# Designing a nanobody against the bacterial toxin Y4kP

Target, toxin Y4kP: MQVKWTAKAVADLQAIRRHIEQDKALAARKLVLRIIRLIEEDLTHQPGMGRPGRKQGTRELVISGTPYFVPYLVRGSQLVIIRVLHGAMQWPAEPGNVEG

Starting nanobody, numbered sequentially along its chain: QVKLEESGGGLVQAGRSLRLSCAASEHISSLFRMGWFRQAPGKERESVAVIIIPIDITSYADSVKGRFTISRDNAKKTLYLQMNSLKPEDTAVYYCAAANPENTGKWSWGQGTQVTVSS

Predicted starting complex, target first:
Amino acid sequence: MQVKWTAKAVADLQAIRRHIEQDKALAARKLVLRIIRLIEEDLTHQPGMGRPGRKQGTRELVISGTPYFVPYLVRGSQLVIIRVLHGAMQWPAEPGNVEG
Amino acid sequence: QVKLEESGGGLVQAGRSLRLSCAASEHISSLFRMGWFRQAPGKERESVAVIIIPIDITSYADSVKGRFTISRDNAKKTLYLQMNSLKPEDTAVYYCAAANPENTGKWSWGQGTQVTVSS
């Protein structure tokens, strides 16, 4: 499958990568790389492996051992990565904030 | 699609250095990934160094760690590979590659530049 990252999903990766403390920065680097690899290597081959998403028509990939999850959808042969969220973050957002 | 043009290859003695350049047709900041790959005769193309642009994370093949450095100049739309302590095993055609956010699993390729390292 072809993988498309929304602008918001790219920004979420950037936010995870940024940390105040150096040891947290190293863990964030490992996490971001793991998320990208899991999507590109596993989710593309099994697009149904995520759970049914909170937003209708979406699925959510839970990142094992972390509080993070990835809302995504399948559009034909395209896998669209909507966001990369910490489980404590609001999702779906207020109606004016939902964009792909 | 992004167009890529490599330069800086050539013949060099083992132990010496080369710097490869890759000119991109669009701003590097609009890309998801860029990297350098190489292919020796009769072998498959292999990753040498890759940078994930939005998060500024680099990775290197084990065979080049500590010797090669990937870098970029956004203003010049140029990606670099600094190759130090070259070995005959580094002899290959070196390719610049890039992927955009619309299809992060698909690479666009340059035409390649030959690097030959003599004993």

All structures and binding changes here were predicted by a computational model, and none was measured.

## 1. T104M

We began in the binder's CDR3 with T104M. Thr104 rested against the target's Trp5, hydrogen-bonded to its Glu40 and paired backbones with its Val3.

The predicted interaction suffered, so the starting design stayed the running best. The variant could not be placed reliably, perhaps because methionine is longer and has no hydroxyl to offer the glutamate.

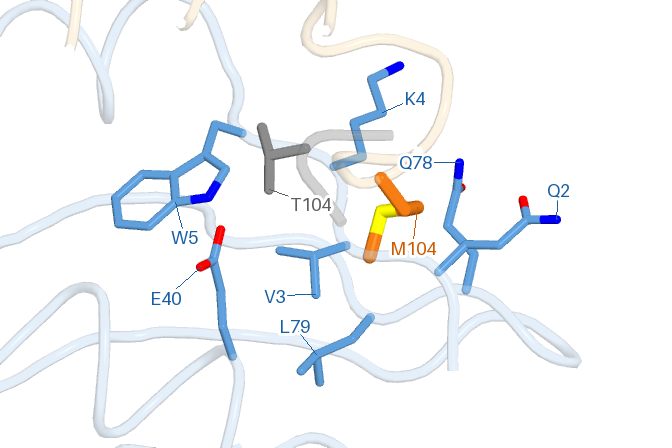
T104M is laid onto the earlier pose near target Val3, Trp5 and Glu40, with the old side chain gray, the new one orange and target residues blue. In every panel, a dashed line is a polar contact in that particular model; only those that persist from model to model count as bonds in the text.

## 2. I55Q and T58D

Next came I55Q and T58D in CDR2. Ile55 nestled among the target's Leu13, Gln14, Arg17 and Val32, while the backbone of Thr58 hydrogen-bonded to target Arg29.

Basically, the pair pushed predicted binding downward and was dropped. No dependable pose emerged. A polar glutamine may sit poorly beside leucine and valine, but we could not separate its effect from the aspartate's.

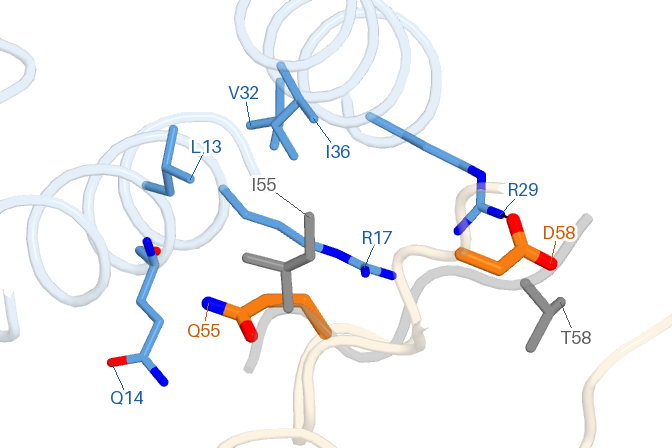
I55Q and T58D are shown with target Leu13, Gln14, Arg17, Arg29 and Val32.

## 3. I52Y

This step tried I52Y, replacing a CDR2 isoleucine that leaned on the target's Ile36.

Computationally, the variant bound comparably to the running best, which stayed in place. Tyrosine reached target Leu33 as well as Ile36, so a wider footprint alone was evidently not enough.

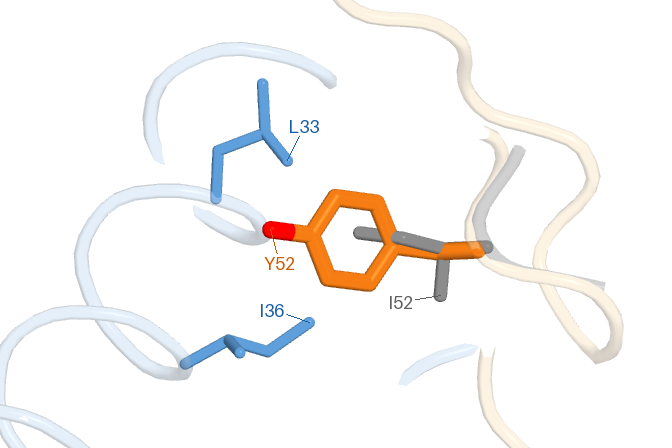
I52Y is shown beside target Leu33 and Ile36.

## 4. I52Y and G105S

I52Y returned, now with G105S in CDR3. Ile52 still lay against target Ile36, and Gly105 only grazed target Glu40.

The modelled interaction benefited, and this became the running best. Tyr52 again covered target Leu33 and Ile36. Ser105 hydrogen-bonded to the backbone of target Met1 and touched target Val3, while the binder's Asn103 gained a bond to that valine's backbone. Since tyrosine alone had changed little, the serine apparently made the difference, at least alongside it, probably by securing CDR3 to the target's first strand.

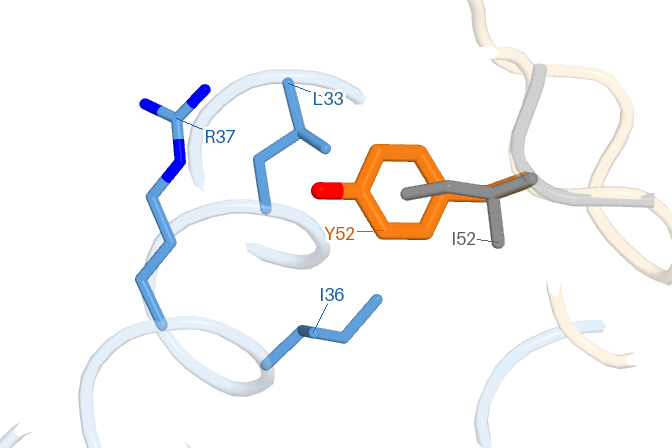
I52Y is shown with target Leu33, Ile36 and Arg37.

## 5. I55V

Then I55V removed a single carbon. Ile55 at this point contacted the target's Leu13, Gln14 and Val32, with a backbone hydrogen bond to its Arg17.

The substitution pushed predicted binding upward and was carried forward. Valine kept exactly the same partners, so the contacts did not explain the gain.

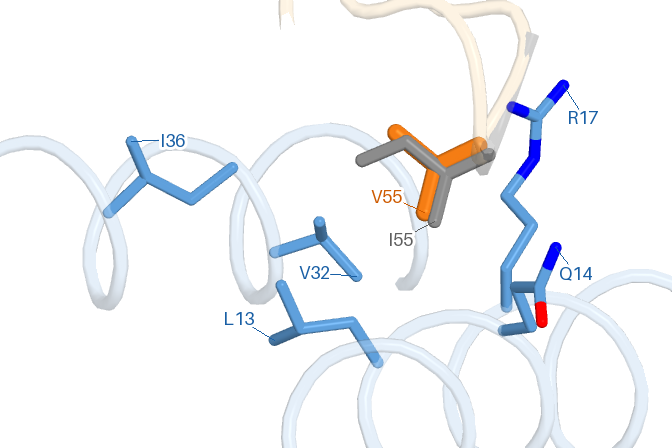
I55V is shown among target Leu13, Gln14, Arg17 and Val32.

## 6. E102S and W107Y

Back in CDR3, E102S came with W107Y. Glu102 formed a salt bridge with the target's Lys4, whereas Trp107 had no lasting contact with the target.

In the calculation, this binder compared favorably with the running best and replaced it. Ser102 merely brushed target Val3, Lys4 and Gln78, Tyr107 found no steady partner, and the binder's Ser105 stopped resting on target Val3. The salt bridge was apparently dispensable, but the contacts did not reveal which substitution helped, or why.

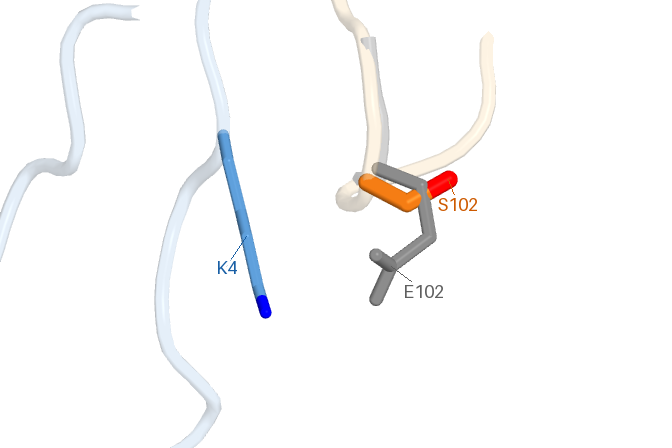
E102S is shown beside target Lys4.

## 7. F32G, I57V and S102A

This step combined F32G, I57V and S102A. Phe32, in CDR1, touched the target's Trp5, Val10, Leu13 and Ile36. Ile57, in CDR2, lay against target Arg17, Arg29, Val32 and Leu33, while Ser102 had only its glancing contacts.

The predicted interaction suffered badly, and all three were discarded. The model found no convincing arrangement. Stripping an aromatic ring from a hydrophobic patch seemed the likeliest cause, although no substitution was isolated.

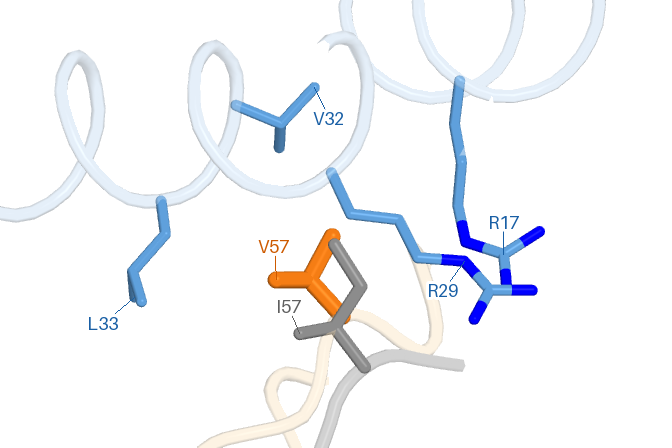
I57V is shown with target Arg17, Arg29, Val32 and Leu33.

## 8. I28L

I28L altered a CDR1 residue that made no consistent contact with the target.

Basically, it moved computed binding nowhere, and the running best stood. Leucine also stayed off the interface. Hydrogen bonds from binder Asn103 to target Val3 and from binder Thr104 to target Trp5 disappeared, seemingly at little cost.

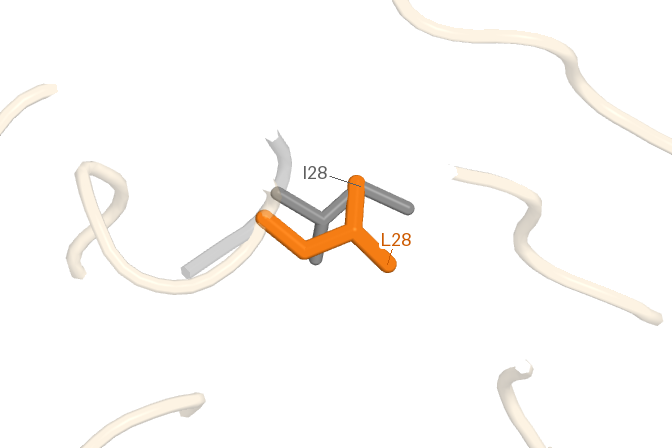
I28L is shown with no target residue close enough to draw.

## 9. P54N and S102H

Next were P54N and S102H. Pro54, in CDR2, sat against the target's Val10 and Gln14, its backbone bonding to the latter. Ser102 skimmed target Val3, Lys4 and Gln78.

Computationally, this binder bound less well than the running best and was set aside. Both new residues kept the old contacts, leaving the loss unexplained. Proline's rigidity may have helped shape the loop, though histidine could also have been responsible.

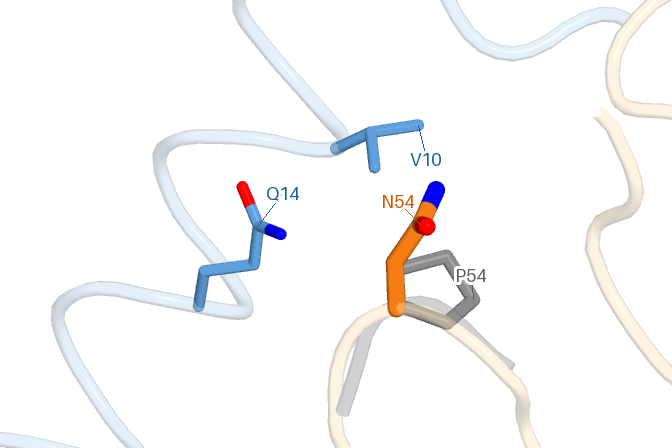
P54N is shown beside target Val10 and Gln14.

## 10. I53V

I53V shortened a CDR2 side chain with no regular partner on the target.

The predicted interaction was essentially unaffected, and the substitution was not kept. Valine made no steady contact either, suggesting that the missing carbon mattered little here.

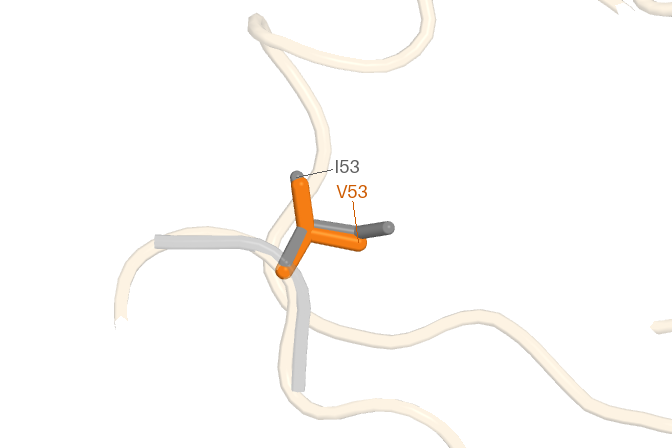
I53V is shown without target residues, none being near enough to draw.

## 11. V55I, N103D and K106A

Here V55I joined N103D and K106A. Val55 touched the target's Leu13, Gln14, Arg17 and Val32. Asn103 rested on target Gln2 and bonded to the backbone of target Val3, while Lys106 had no stable contact.

Together they pushed expected binding downward, leaving the running best unchanged. Contacts at all three positions stayed as before, but the binder's Ile57 lost target Val32. Undoing step 5 plausibly contributed, though the two charge changes might have mattered too.

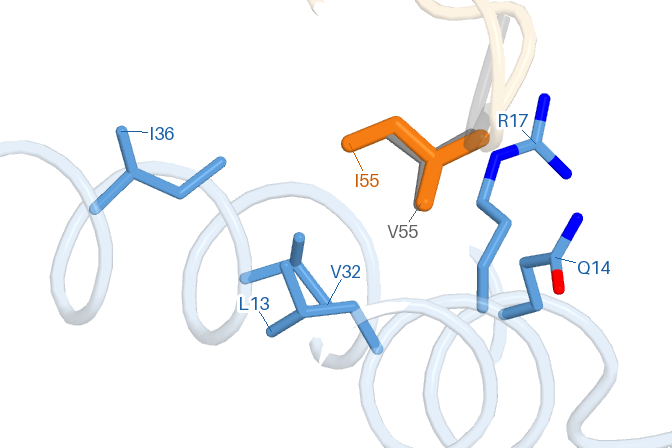
V55I is shown among target Leu13, Gln14, Arg17 and Val32.

## 12. I57W

I57W was tried alone. Ile57 lay amid the target's Arg17, Arg29, Val32 and Leu33.

In the model, this binder fared far worse than the running best and was rejected. It had no trustworthy pose. Probably the space bounded by those arginines and aliphatic residues could not accept a broad, rigid indole.

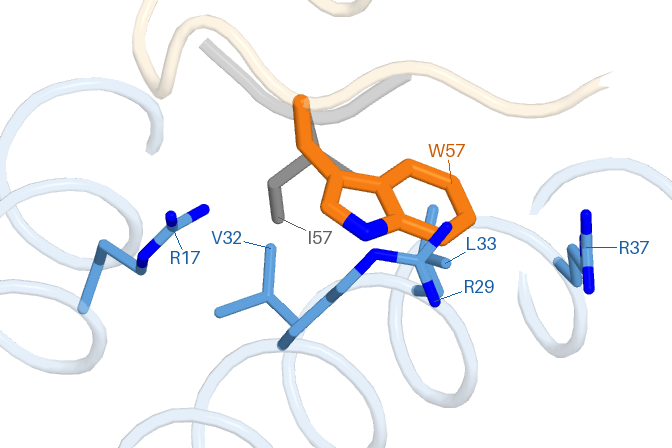
I57W is laid onto the earlier pose beside target Arg17, Arg29, Val32 and Leu33.

## 13. F32H

F32H exchanged one ring for another where Phe32 met the target's Trp5, Val10, Leu13 and Ile36.

The computed interaction suffered heavily, so phenylalanine stayed. Histidine gave up that packing for a hydrogen bond to target Glu40. Binder Ser105 regained target Val3, but binder Pro54 lost its packing against target Gln14, and binder Thr58 and Pro101 lost their backbone bonds to target Arg29 and Trp5, respectively. A polar contact seemed a poor trade for hydrophobic packing that helped seat the other loops.

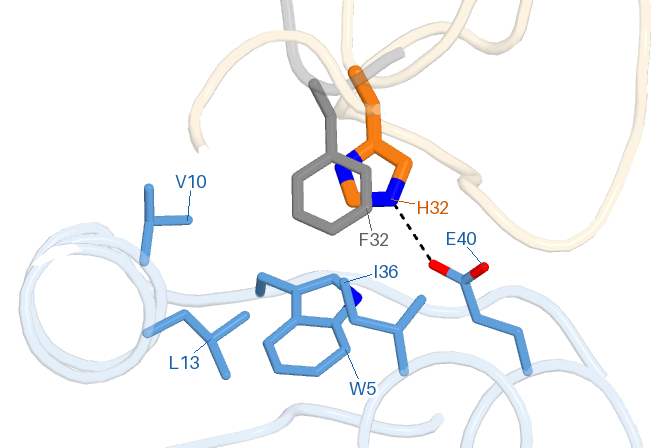
F32H is shown with target Trp5, Val10, Leu13, Ile36 and Glu40.

## 14. I28L, L31F and V55W

This step brought together I28L, L31F and V55W. Ile28 and Leu31, in CDR1, lacked steady contacts. Val55 touched the target's Leu13, Gln14 and Val32, and its backbone bonded to target Arg17.

The trio pushed predicted binding upward, giving a new running best. Trp55 kept those contacts and added target Trp5, Val10 and Ile36, while Leu28 and Phe31 stayed off the interface. Binder Phe32 ceded target Val10 and Ile36 and met target Glu40, and binder Pro54 stopped packing against target Gln14.

Tryptophan plausibly helped by filling the hydrophobic patch, though it was never tested alone. Size could not be the whole story, since valine had beaten the larger isoleucine.

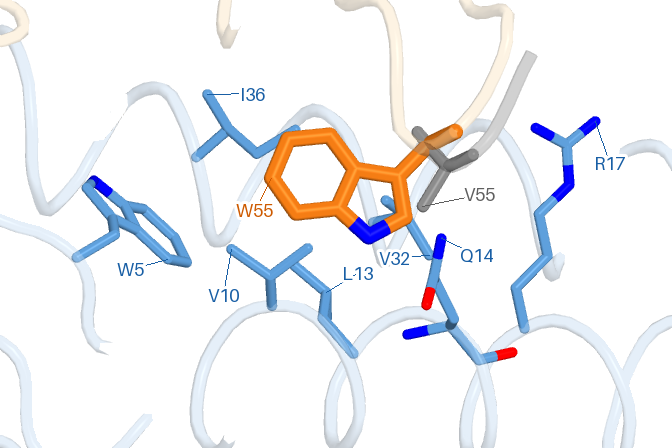
V55W is shown among target Trp5, Val10, Leu13, Gln14, Val32 and Ile36.

## 15. F32W

Then came F32W, with the binder's Phe32 now resting on target Trp5 and Glu40.

Computationally, the variant bound much less favorably than the running best and was dropped. It could not be positioned with confidence. Taken with histidine, this suggested a site needing both phenylalanine's size and its nonpolar character.

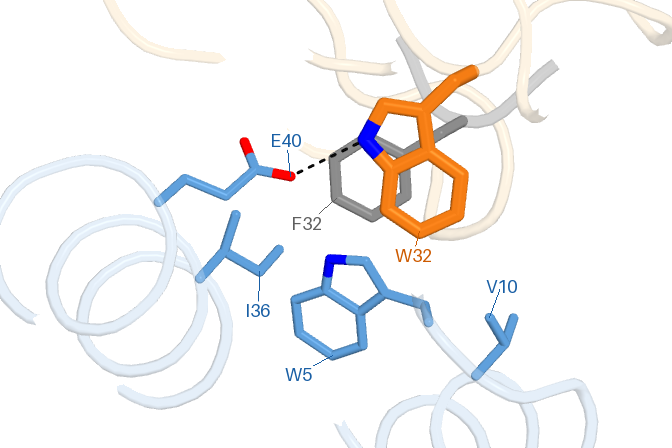
F32W is shown with target Trp5, Val10, Ile36 and Glu40.

## 16. Y52F and P54S

Y52F and P54S both changed CDR2. Tyr52 covered the target's Leu33 and Ile36, while Pro54 touched target Val10 and bonded through its backbone to target Gln14.

The predicted interaction suffered severely, and neither was kept. No reliable pose remained to inspect. Replacing this proline had again accompanied a loss, hinting at a need for loop stiffness, but the missing tyrosine hydroxyl could not be excluded.

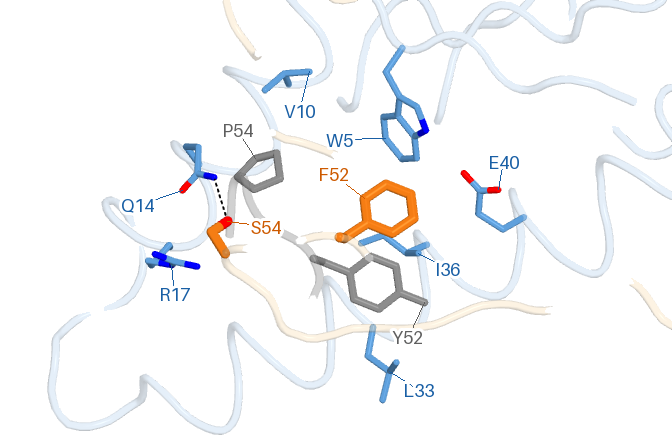
Y52F and P54S are shown with target Val10, Gln14, Leu33 and Ile36.

## 17. P101K

P101K replaced a CDR3 proline whose backbone hydrogen-bonded to that of the target's Trp5.

Basically, it sent modelled binding sharply downward, and the running best held. Lysine preserved the bond, so the contacts offered no explanation. Greater flexibility, or a positive charge near target Lys4, might have been to blame.

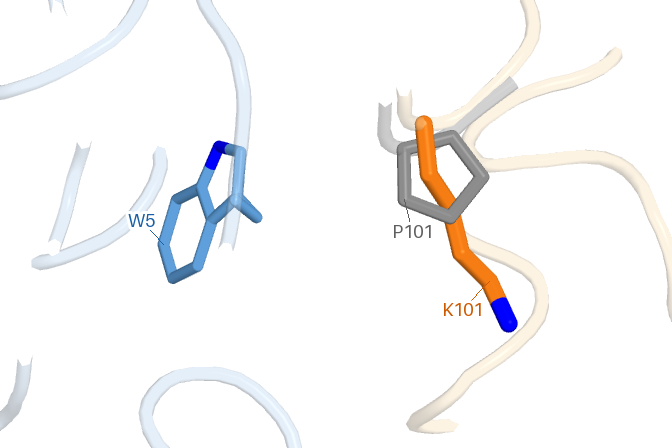
P101K is shown beside target Trp5.

## 18. F32L, R33G and D56N

This step combined F32L, R33G and D56N. Phe32 lay against the target's Trp5 and Glu40, its CDR1 neighbor Arg33 formed a salt bridge with that glutamate, and binder Asp56 just grazed target Arg17.

By computation, this binder compared very unfavorably with the running best and was discarded. It settled into no credible pose. Losing both the ring and the salt bridge probably undermined CDR1, though individual effects remained unresolved.

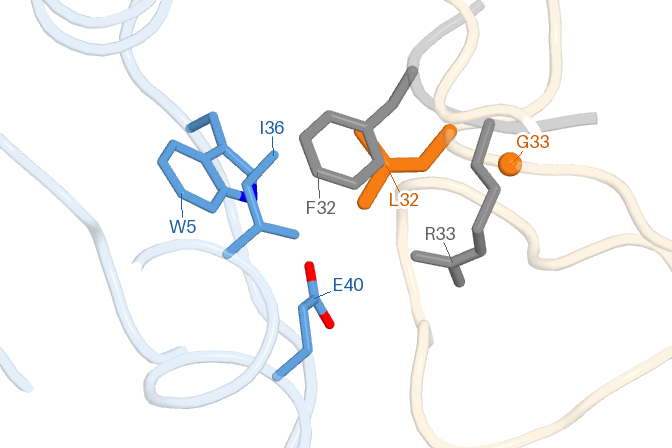
F32L and R33G are shown with target Trp5, Ile36 and Glu40.

## What the predictions favored

The overall best came from step 14 and was predicted to bind far better than the start, with a confidently modelled interface. It carried I28L, L31F, I52Y, I55W, E102S, G105S and W107Y.

Final nanobody: QVKLEESGGGLVQAGRSLRLSCAASEHLSSFFRMGWFRQAPGKERESVAVIYIPWDITSYADSVKGRFTISRDNAKKTLYLQMNSLKPEDTAVYYCAAANPSNTSKYSWGQGTQVTVSS

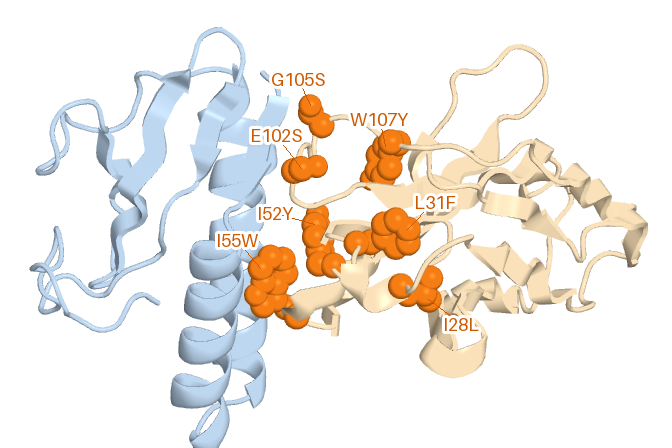
The whole final complex is shown with the target pale blue, the binder pale orange and side chains that differ from the start as orange spheres.

So what did this target want? The predictions favored hydrophobic cover for its Trp5 and helical face, supplied by the binder's Phe32, Tyr52, Trp55 and Ile57. Position 55 accepted hydrophobic residues as different as valine and tryptophan, whereas every variant lacking Phe32 fared much worse.

Around that core, the favored binder made polar contacts: Arg33 and Thr104 with target Glu40, the Thr58 backbone with target Arg29, and Ser59 with target Arg37. Its CDR3 followed the target's first strand through backbone bonds from Pro101 and Thr104, with serine preferred to glycine at 105 and no need for a salt bridge at 102.

The predictions argued against tryptophan at binder positions 32 or 57, histidine at 32, methionine at 104 and lysine at 101, and more tentatively against losing Pro54. They favored keeping both prolines and the short, polar Thr104, and placing added hydrophobic bulk where there appeared to be room, at position 55.